Scientist: What are the starting sequences, and how does the design sit?

The target is the bacterial putative septation protein SpoVG: MEITDVKVFPVEEERLKAYVTIIIDNCFLVREIKVINGNSGYFVAMPSKKRKDGTYRDLAHPINQDTRDRLEKVIMDAYWKRMEEIKKEPAGEVKQEKGENSEPEPELAH

The starting design is an 88-residue minibinder: SRQRKIRILQAYIRVFEKLAKKILTDKDVKRIERLNKKLYKVILRLIGKKDAKEYQGIVDDAKNGVSAETTMMRVIRLLMRIIKRLRQ

A model of the two together, with the target as the first chain:
């Protein structure tokens, strides 16, 4: 299994730092991956949904640690690269890449 | 002892790794909750306050909407890092 594309959509929030979309093996797309600055450092969260018991459960996720670590490294490397690109650009030029491709999801009714 | 600490942490890792490979039931989620309560105390008593604080930060993130699966993988990573340090 290979991550064949990564697109990072940074956001201006304290904890949630970016939405991320990946393509696996040029044929499978996963949206709503998140880069989070958590209480014990940065990490990658998979798309998830709140269940009736109040817990959040992933909709798609790695099932072994090696895959989790490889996926997280690829995504975090892409995140830091994107943040460096933003620092080097004049403020007006970044708007197209950041704002237009943001993927905020509406809350699902339950 | 250092080796006893390693064996205890490895036991937790083995349980979490098995759970990570399956579709979790409600019983599995309750088991994870019980294991997490015990694990905080184990880390605090056997390892130290710094690692227990890091563990608590992971748990606090779960209270802020981070999923059970993501939380479990973050805990495994913390435990593996502690074990690596104990072996040095």
């Amino acid at each position: 299994m290979e991550i064949t594309d990564v697109k990072v959509f940074p956001v201006e929030e304290e904890r949630l730092k970016a939405y991320v979309t990946i393509i696996i093996d040029n044929c499978f797309l996963v949206r709503e991956i998140k880069v989070i600055n958590g209480n014990s450092g940065y990490f990658v969260a998979m798309p998830s949904k709140k269940r009736k018991d109040g817990t959040y459960r992933d909709l798609a996720h790695p099932i072994n640690q090696d895959t989790r670590d490889r996926l997280e490294k690829v995504i975090m490397d892409a995140y830091w690269k994107r943040m460096e690109e933003i620092k080097k650009e004049p403020a007006g030029e970044v708007k197209q890449e950041k704002g237009e491709n943001s993927e905020p999801e509406p809350e699902l009714a339950h | 002892s250092r080796q006893r600490k390693i064996r205890i942490l490895q036991a937790y890792i083995r349980v979490f790794e098995k759970l990570a490979k399956k579709i979790l039931t409600d019983k599995d989620v309750k088991r994870i909750e019980r294991l997490n309560k015990k694990l905080y105390k184990v880390i605090l008593r056997l390892i130290g306050k710094k690692d227990a604080k890091e563990y608590q930060g992971i748990v606090d993130d779960a209270k802020n909407g981070v999923s059970a699966e993501t939380t479990m993988m973050r805990v495994i990573r913390l435990l593996m890092r502690i074990i690596k340090r104990l072996r040095q």

Colleague: The binder's fourth helix and the loop before it lie across the target's Phe43, its Tyr56–Asp58 strand and its Gln65–Glu72 helical stretch. The third helix meets the target's loop around Asn39. All structures and outcomes here are computed predictions, with nothing measured.

Scientist: In the first trial, would L24F/D61Q/R74Y be a gain or a loss for binding?

Colleague: A large predicted loss. Originally, the binder's Leu24 rests on target Arg57, Arg74 lies against target Phe43, and Asp61 forms a salt bridge with target Arg15 and hydrogen-bonds to target Asn39. The variant has no reliable placement. Losing Asp61's charge could matter, but the mutations can't be separated.

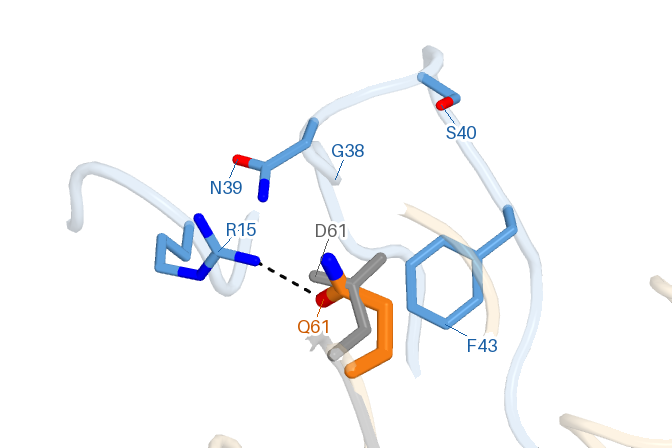
D61Q near target Arg15, Asn39 and Phe43, with the old side chain gray, the new one orange and target residues blue. Only one of the repeated predictions is pictured each time, with dashes for its possible hydrogen bonds; the text counts only contacts that most of the models share.

Scientist: True or false: V66L would outperform the working design, still our starting sequence.

Colleague: False, it is predicted to do far worse. Leucine touches target Phe43 as valine does, but the binder's Asp61 loses its contact with that ring. Perhaps this loop needs a side chain that branches close to the backbone, as valine does.

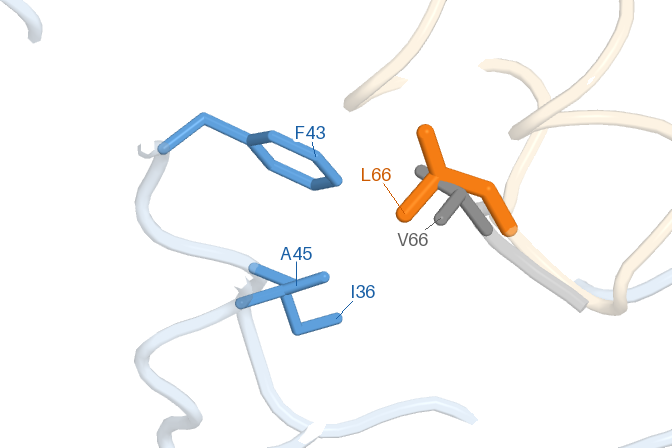
V66L beside target Ile36, Phe43 and Ala45.

Scientist: Does A20H/K21I/R74V weaken or strengthen binding?

Colleague: It sharply weakens predicted binding. In the first helix, His20 and Ile21 turn glancing contacts into packing on target His61 and Ile63, and Val74 still meets target Phe43. However, the binder's Asp61 leaves that ring and Thr70 loses its hydrogen bond to target Asp58. The new contacts may come at the expense of the central fit.

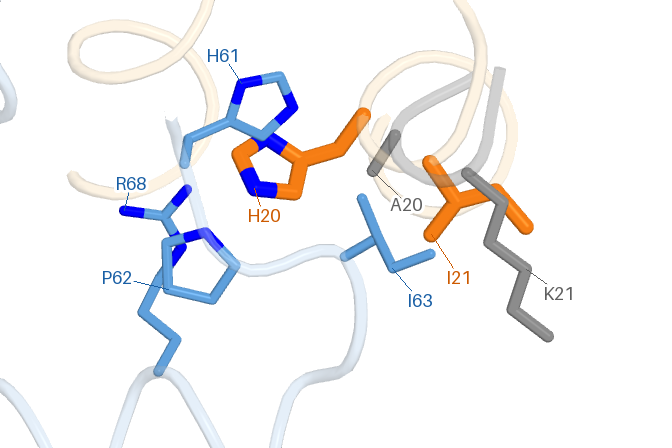
A20H/K21I near target His61, Pro62 and Ile63.

Scientist: Is it a worse binder after L24D/D61H/E69D?

Colleague: Yes, much worse in the prediction, with no dependable bound arrangement. The binder's Glu69 originally lies along target Arg57, Asp58 and His61, pairing with the arginine. Aspartate keeps the charge but shortens the reach. With Leu24 and Asp61 also replaced, the cause is unresolved.

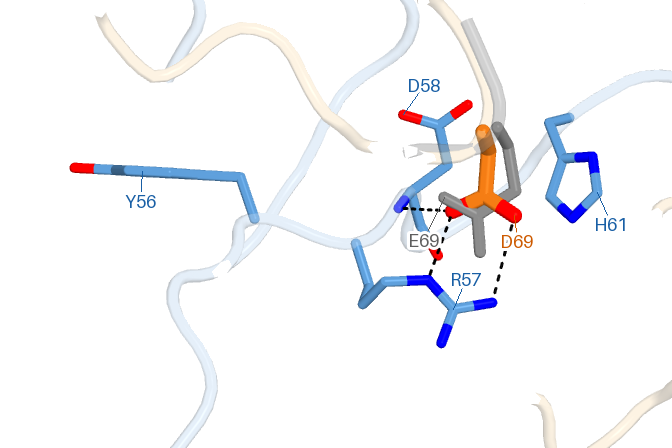
E69D beside target Tyr56, Arg57, Asp58 and His61.

Scientist: Does D26S/V66I/M73F enhance binding?

Colleague: Yes, predicted binding improves, and this becomes the working design. In the fourth helix, Phe73 keeps methionine's contacts with target Asn64, Gln65 and Arg68 and extends to Pro62 and Ile63, plausibly because a broad ring covers more surface. Ile66, branched like valine, stays on target Phe43, while Ser26 gives up a salt bridge to target Arg51. No single mutation can take the credit.

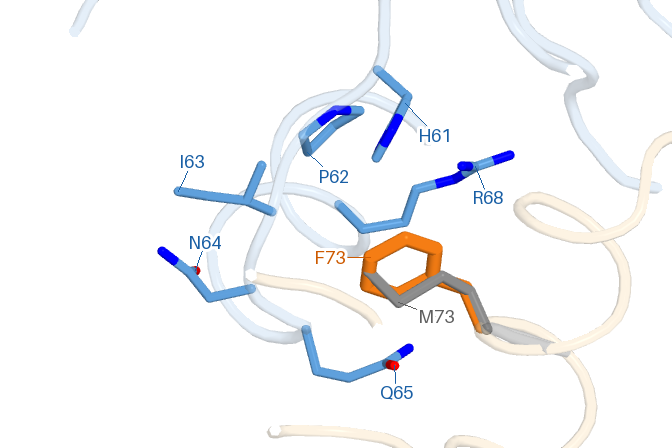
M73F against the target's His61–Gln65 stretch and Arg68.

Scientist: How would E54S/G57A/S67T change the interaction?

Colleague: It is expected to weaken it. The binder's Ser54 loses a hydrogen bond to target Ser40, while Ala57 adds packing on target Asn39 and Ser40. Thr67 keeps serine's bond to target Asp58, but its neighbor Ala68 loses a backbone hydrogen bond with target Tyr56, and Phe73 leaves target Pro62. The added methyl groups may nudge the binder out of position.

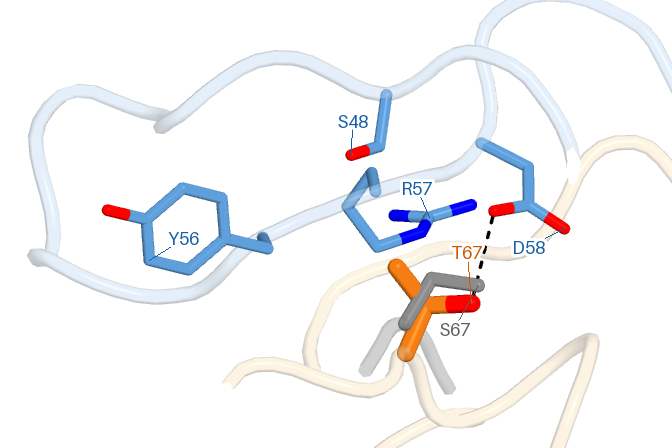
S67T near target Ser48, Tyr56, Arg57 and Asp58.

Scientist: Would L24M be a gain or a loss?

Colleague: Neither, by prediction. In the working design, this loop residue packs on target Arg57 and makes a backbone hydrogen bond with it. Methionine, similarly hydrophobic, does both. Leucine stays.

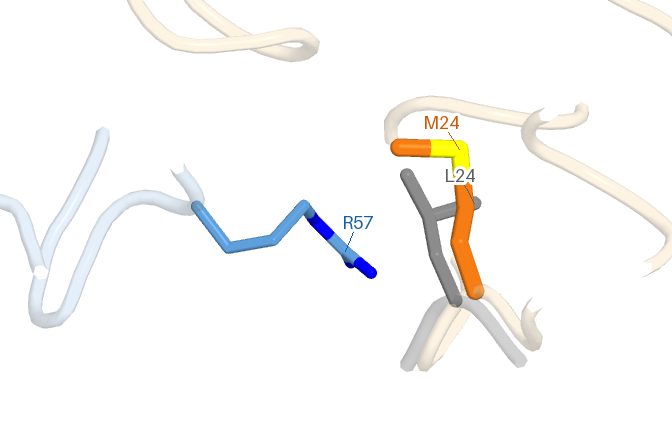
L24M beside target Arg57.

Scientist: True or false: I23E would outperform the working design.

Colleague: True, it is predicted to bind better, and it carries forward. Isoleucine in this loop has no lasting target contact, and glutamate only grazes target Arg57. Attraction between opposite charges might help, though no salt bridge appears.

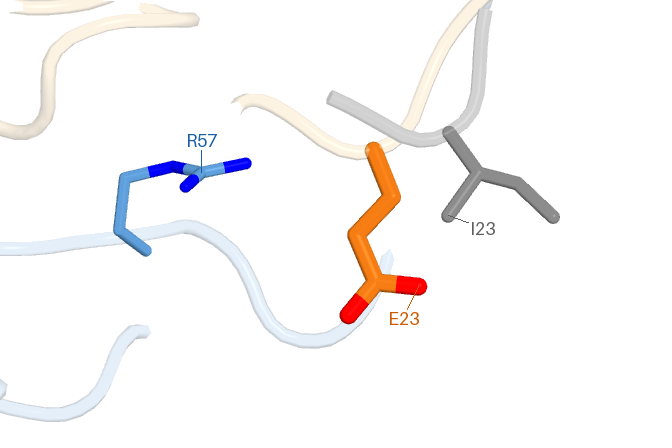
I23E near target Arg57.

Scientist: Does I83V weaken or strengthen binding?

Colleague: Neither; predicted binding holds steady. Both side chains, late in the fourth helix, stay clear of the target. Isoleucine stays.

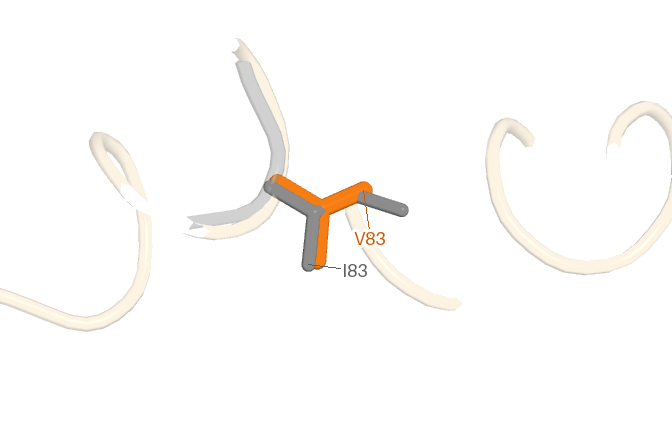
I83V, with no target residue close enough to draw.

Scientist: Is it a worse binder after L19F?

Colleague: No, the prediction is about the same. Neither leucine nor the larger ring engages the target from this first-helix position, so we keep leucine.

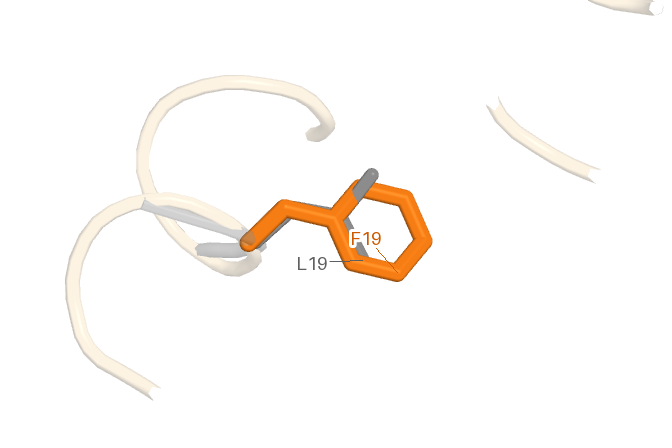
L19F, with no target residue near enough to show.

Scientist: Does N64D enhance binding?

Colleague: No, predicted binding is essentially unaltered. The binder's Asn64, in the third helix, rests against target Arg15. Aspartate offers a complementary charge but only brushes that arginine and target Asn39. Asparagine stays.

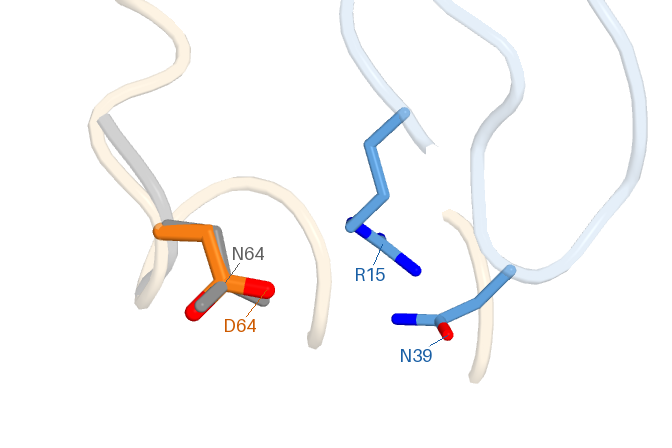
N64D near target Arg15 and Asn39.

Scientist: How would E23I/I66V/F73M change the interaction?

Colleague: It would weaken it, according to the prediction. These reversions remove the light touch on target Arg57 and the ring's reach to target Pro62 and Ile63, while Val66 still meets target Phe43. That supports keeping Glu23, Ile66 and Phe73 as a group, without telling us each one's share.

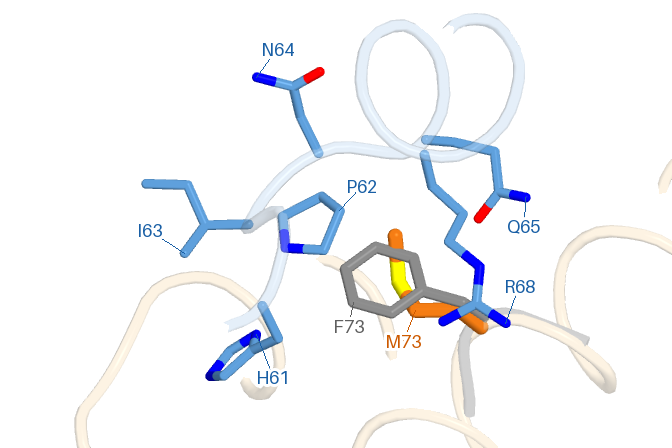
F73M against the target's His61–Gln65 stretch and Arg68.

Scientist: Would E54Q be a gain or a loss?

Colleague: Neither is predicted. This third-helix residue's hydrogen bond with target Ser40 involves the backbone and survives with glutamine, so the charge seems dispensable. We keep glutamate.

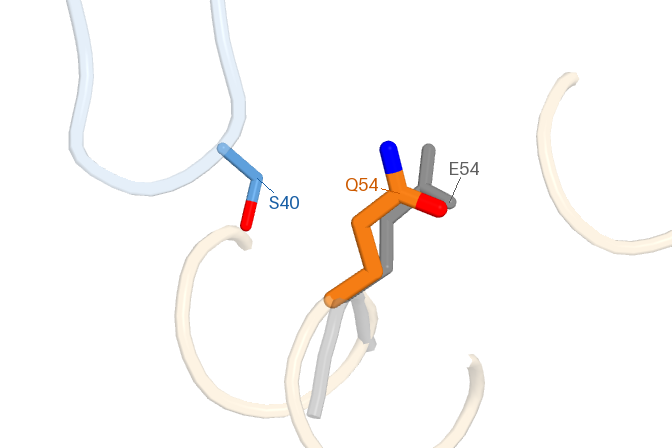
E54Q beside target Ser40.

Scientist: True or false: Y55L/I83V would outperform the working design.

Colleague: True, the prediction improves, and both mutations are kept. Neither position holds a target contact before or after. Elsewhere, the binder's Thr70 regains its hydrogen bond to target Asp58, while Glu69 loses its salt bridge to target Arg57. Since I83V alone is neutral, Y55L or the pairing is the likely source, perhaps through the third helix's packing within the binder.

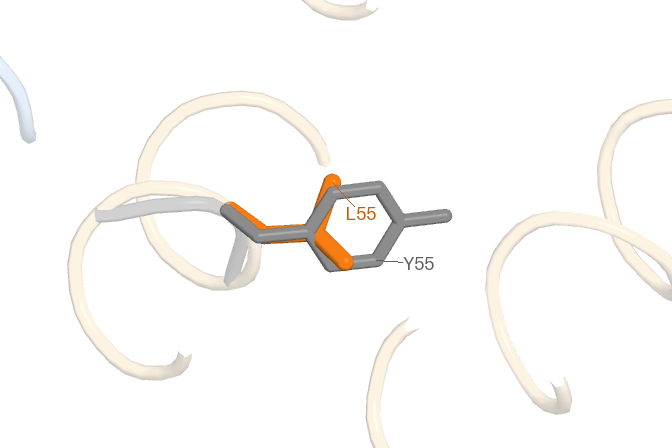
Y55L, with no target residue close enough to draw.

Scientist: Does R77Q weaken or strengthen binding?

Colleague: Neither; it is computed to be about level. In the fourth helix, Arg77 forms salt bridges with target Asp69 and Glu72 but sits near the positive target Arg68. Glutamine substitutes hydrogen bonds and removes that repulsion, so the effects may cancel. Arginine stays.

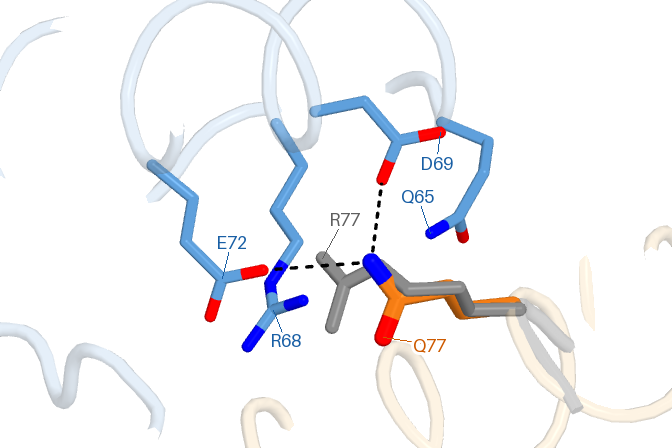
R77Q near target Gln65, Arg68, Asp69 and Glu72.

Scientist: Is it a worse binder after S26N?

Colleague: No, it is expected to bind about the same. Ser26, in the second helix, now hydrogen-bonds to target Asp53, which asparagine only skims. The binder's Glu69 recovers its salt bridge to target Arg57 as Thr70 loses its bond to target Asp58, possibly an even trade. Serine stays.

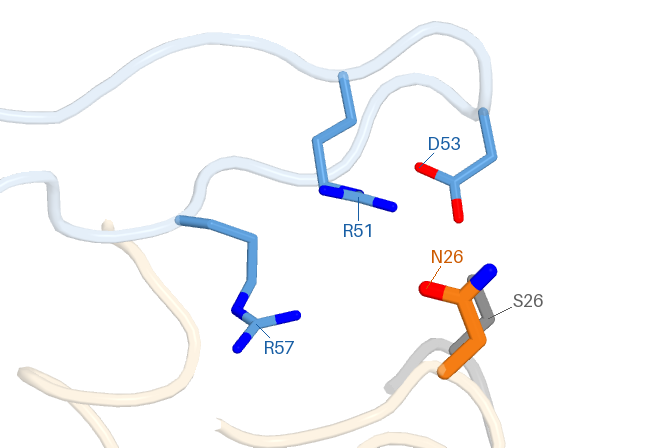
S26N near target Arg51, Asp53 and Arg57.

Scientist: Which design is best overall?

Colleague: The one carrying I23E/D26S/Y55L/V66I/M73F/I83V, predicted to bind far better than the start, with a confidently modelled interface.

Its sequence is: SRQRKIRILQAYIRVFEKLAKKELTSKDVKRIERLNKKLYKVILRLIGKKDAKELQGIVDDAKNGISAETTMFRVIRLLMRIVKRLRQ

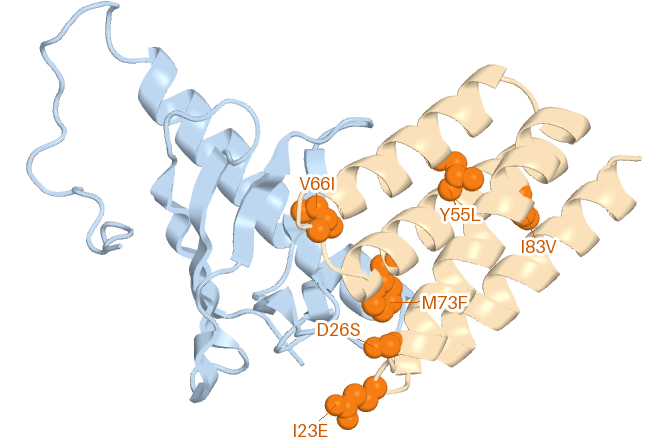
The final complex, with the target pale blue, the binder pale orange and side chains that differ from the start as orange spheres.

Scientist: What does this target want from a binder?

Colleague: The predictions favor a core built on binder positions 66 to 77. That means isoleucine or valine at 66 against target Phe43, and small Ser67 and Ala68 along the target's Tyr56–Asp58 strand. Glu69 lies along that strand too, Thr70 bonds to target Asp58 and Arg68, and an aromatic ring at 73 spans target Pro62 to Gln65. Arginine or glutamine at 77 suits target Asp69 and Glu72.

Around that core, they favor Asp61 facing target Arg15 and Asn39, Glu23 near target Arg57, and leucine or methionine at 24. Away from the interface, Leu55 with Val83 also helps the prediction.

The clearest thing to avoid is leucine at 66. Replacing the binder's Asp61, shortening Glu69, replacing Arg74 or enlarging Ser67 also looks risky, though each is tested only alongside other mutations. Added contacts are a poor guide when existing ones around target Phe43 and the Tyr56–Asp58 strand are lost.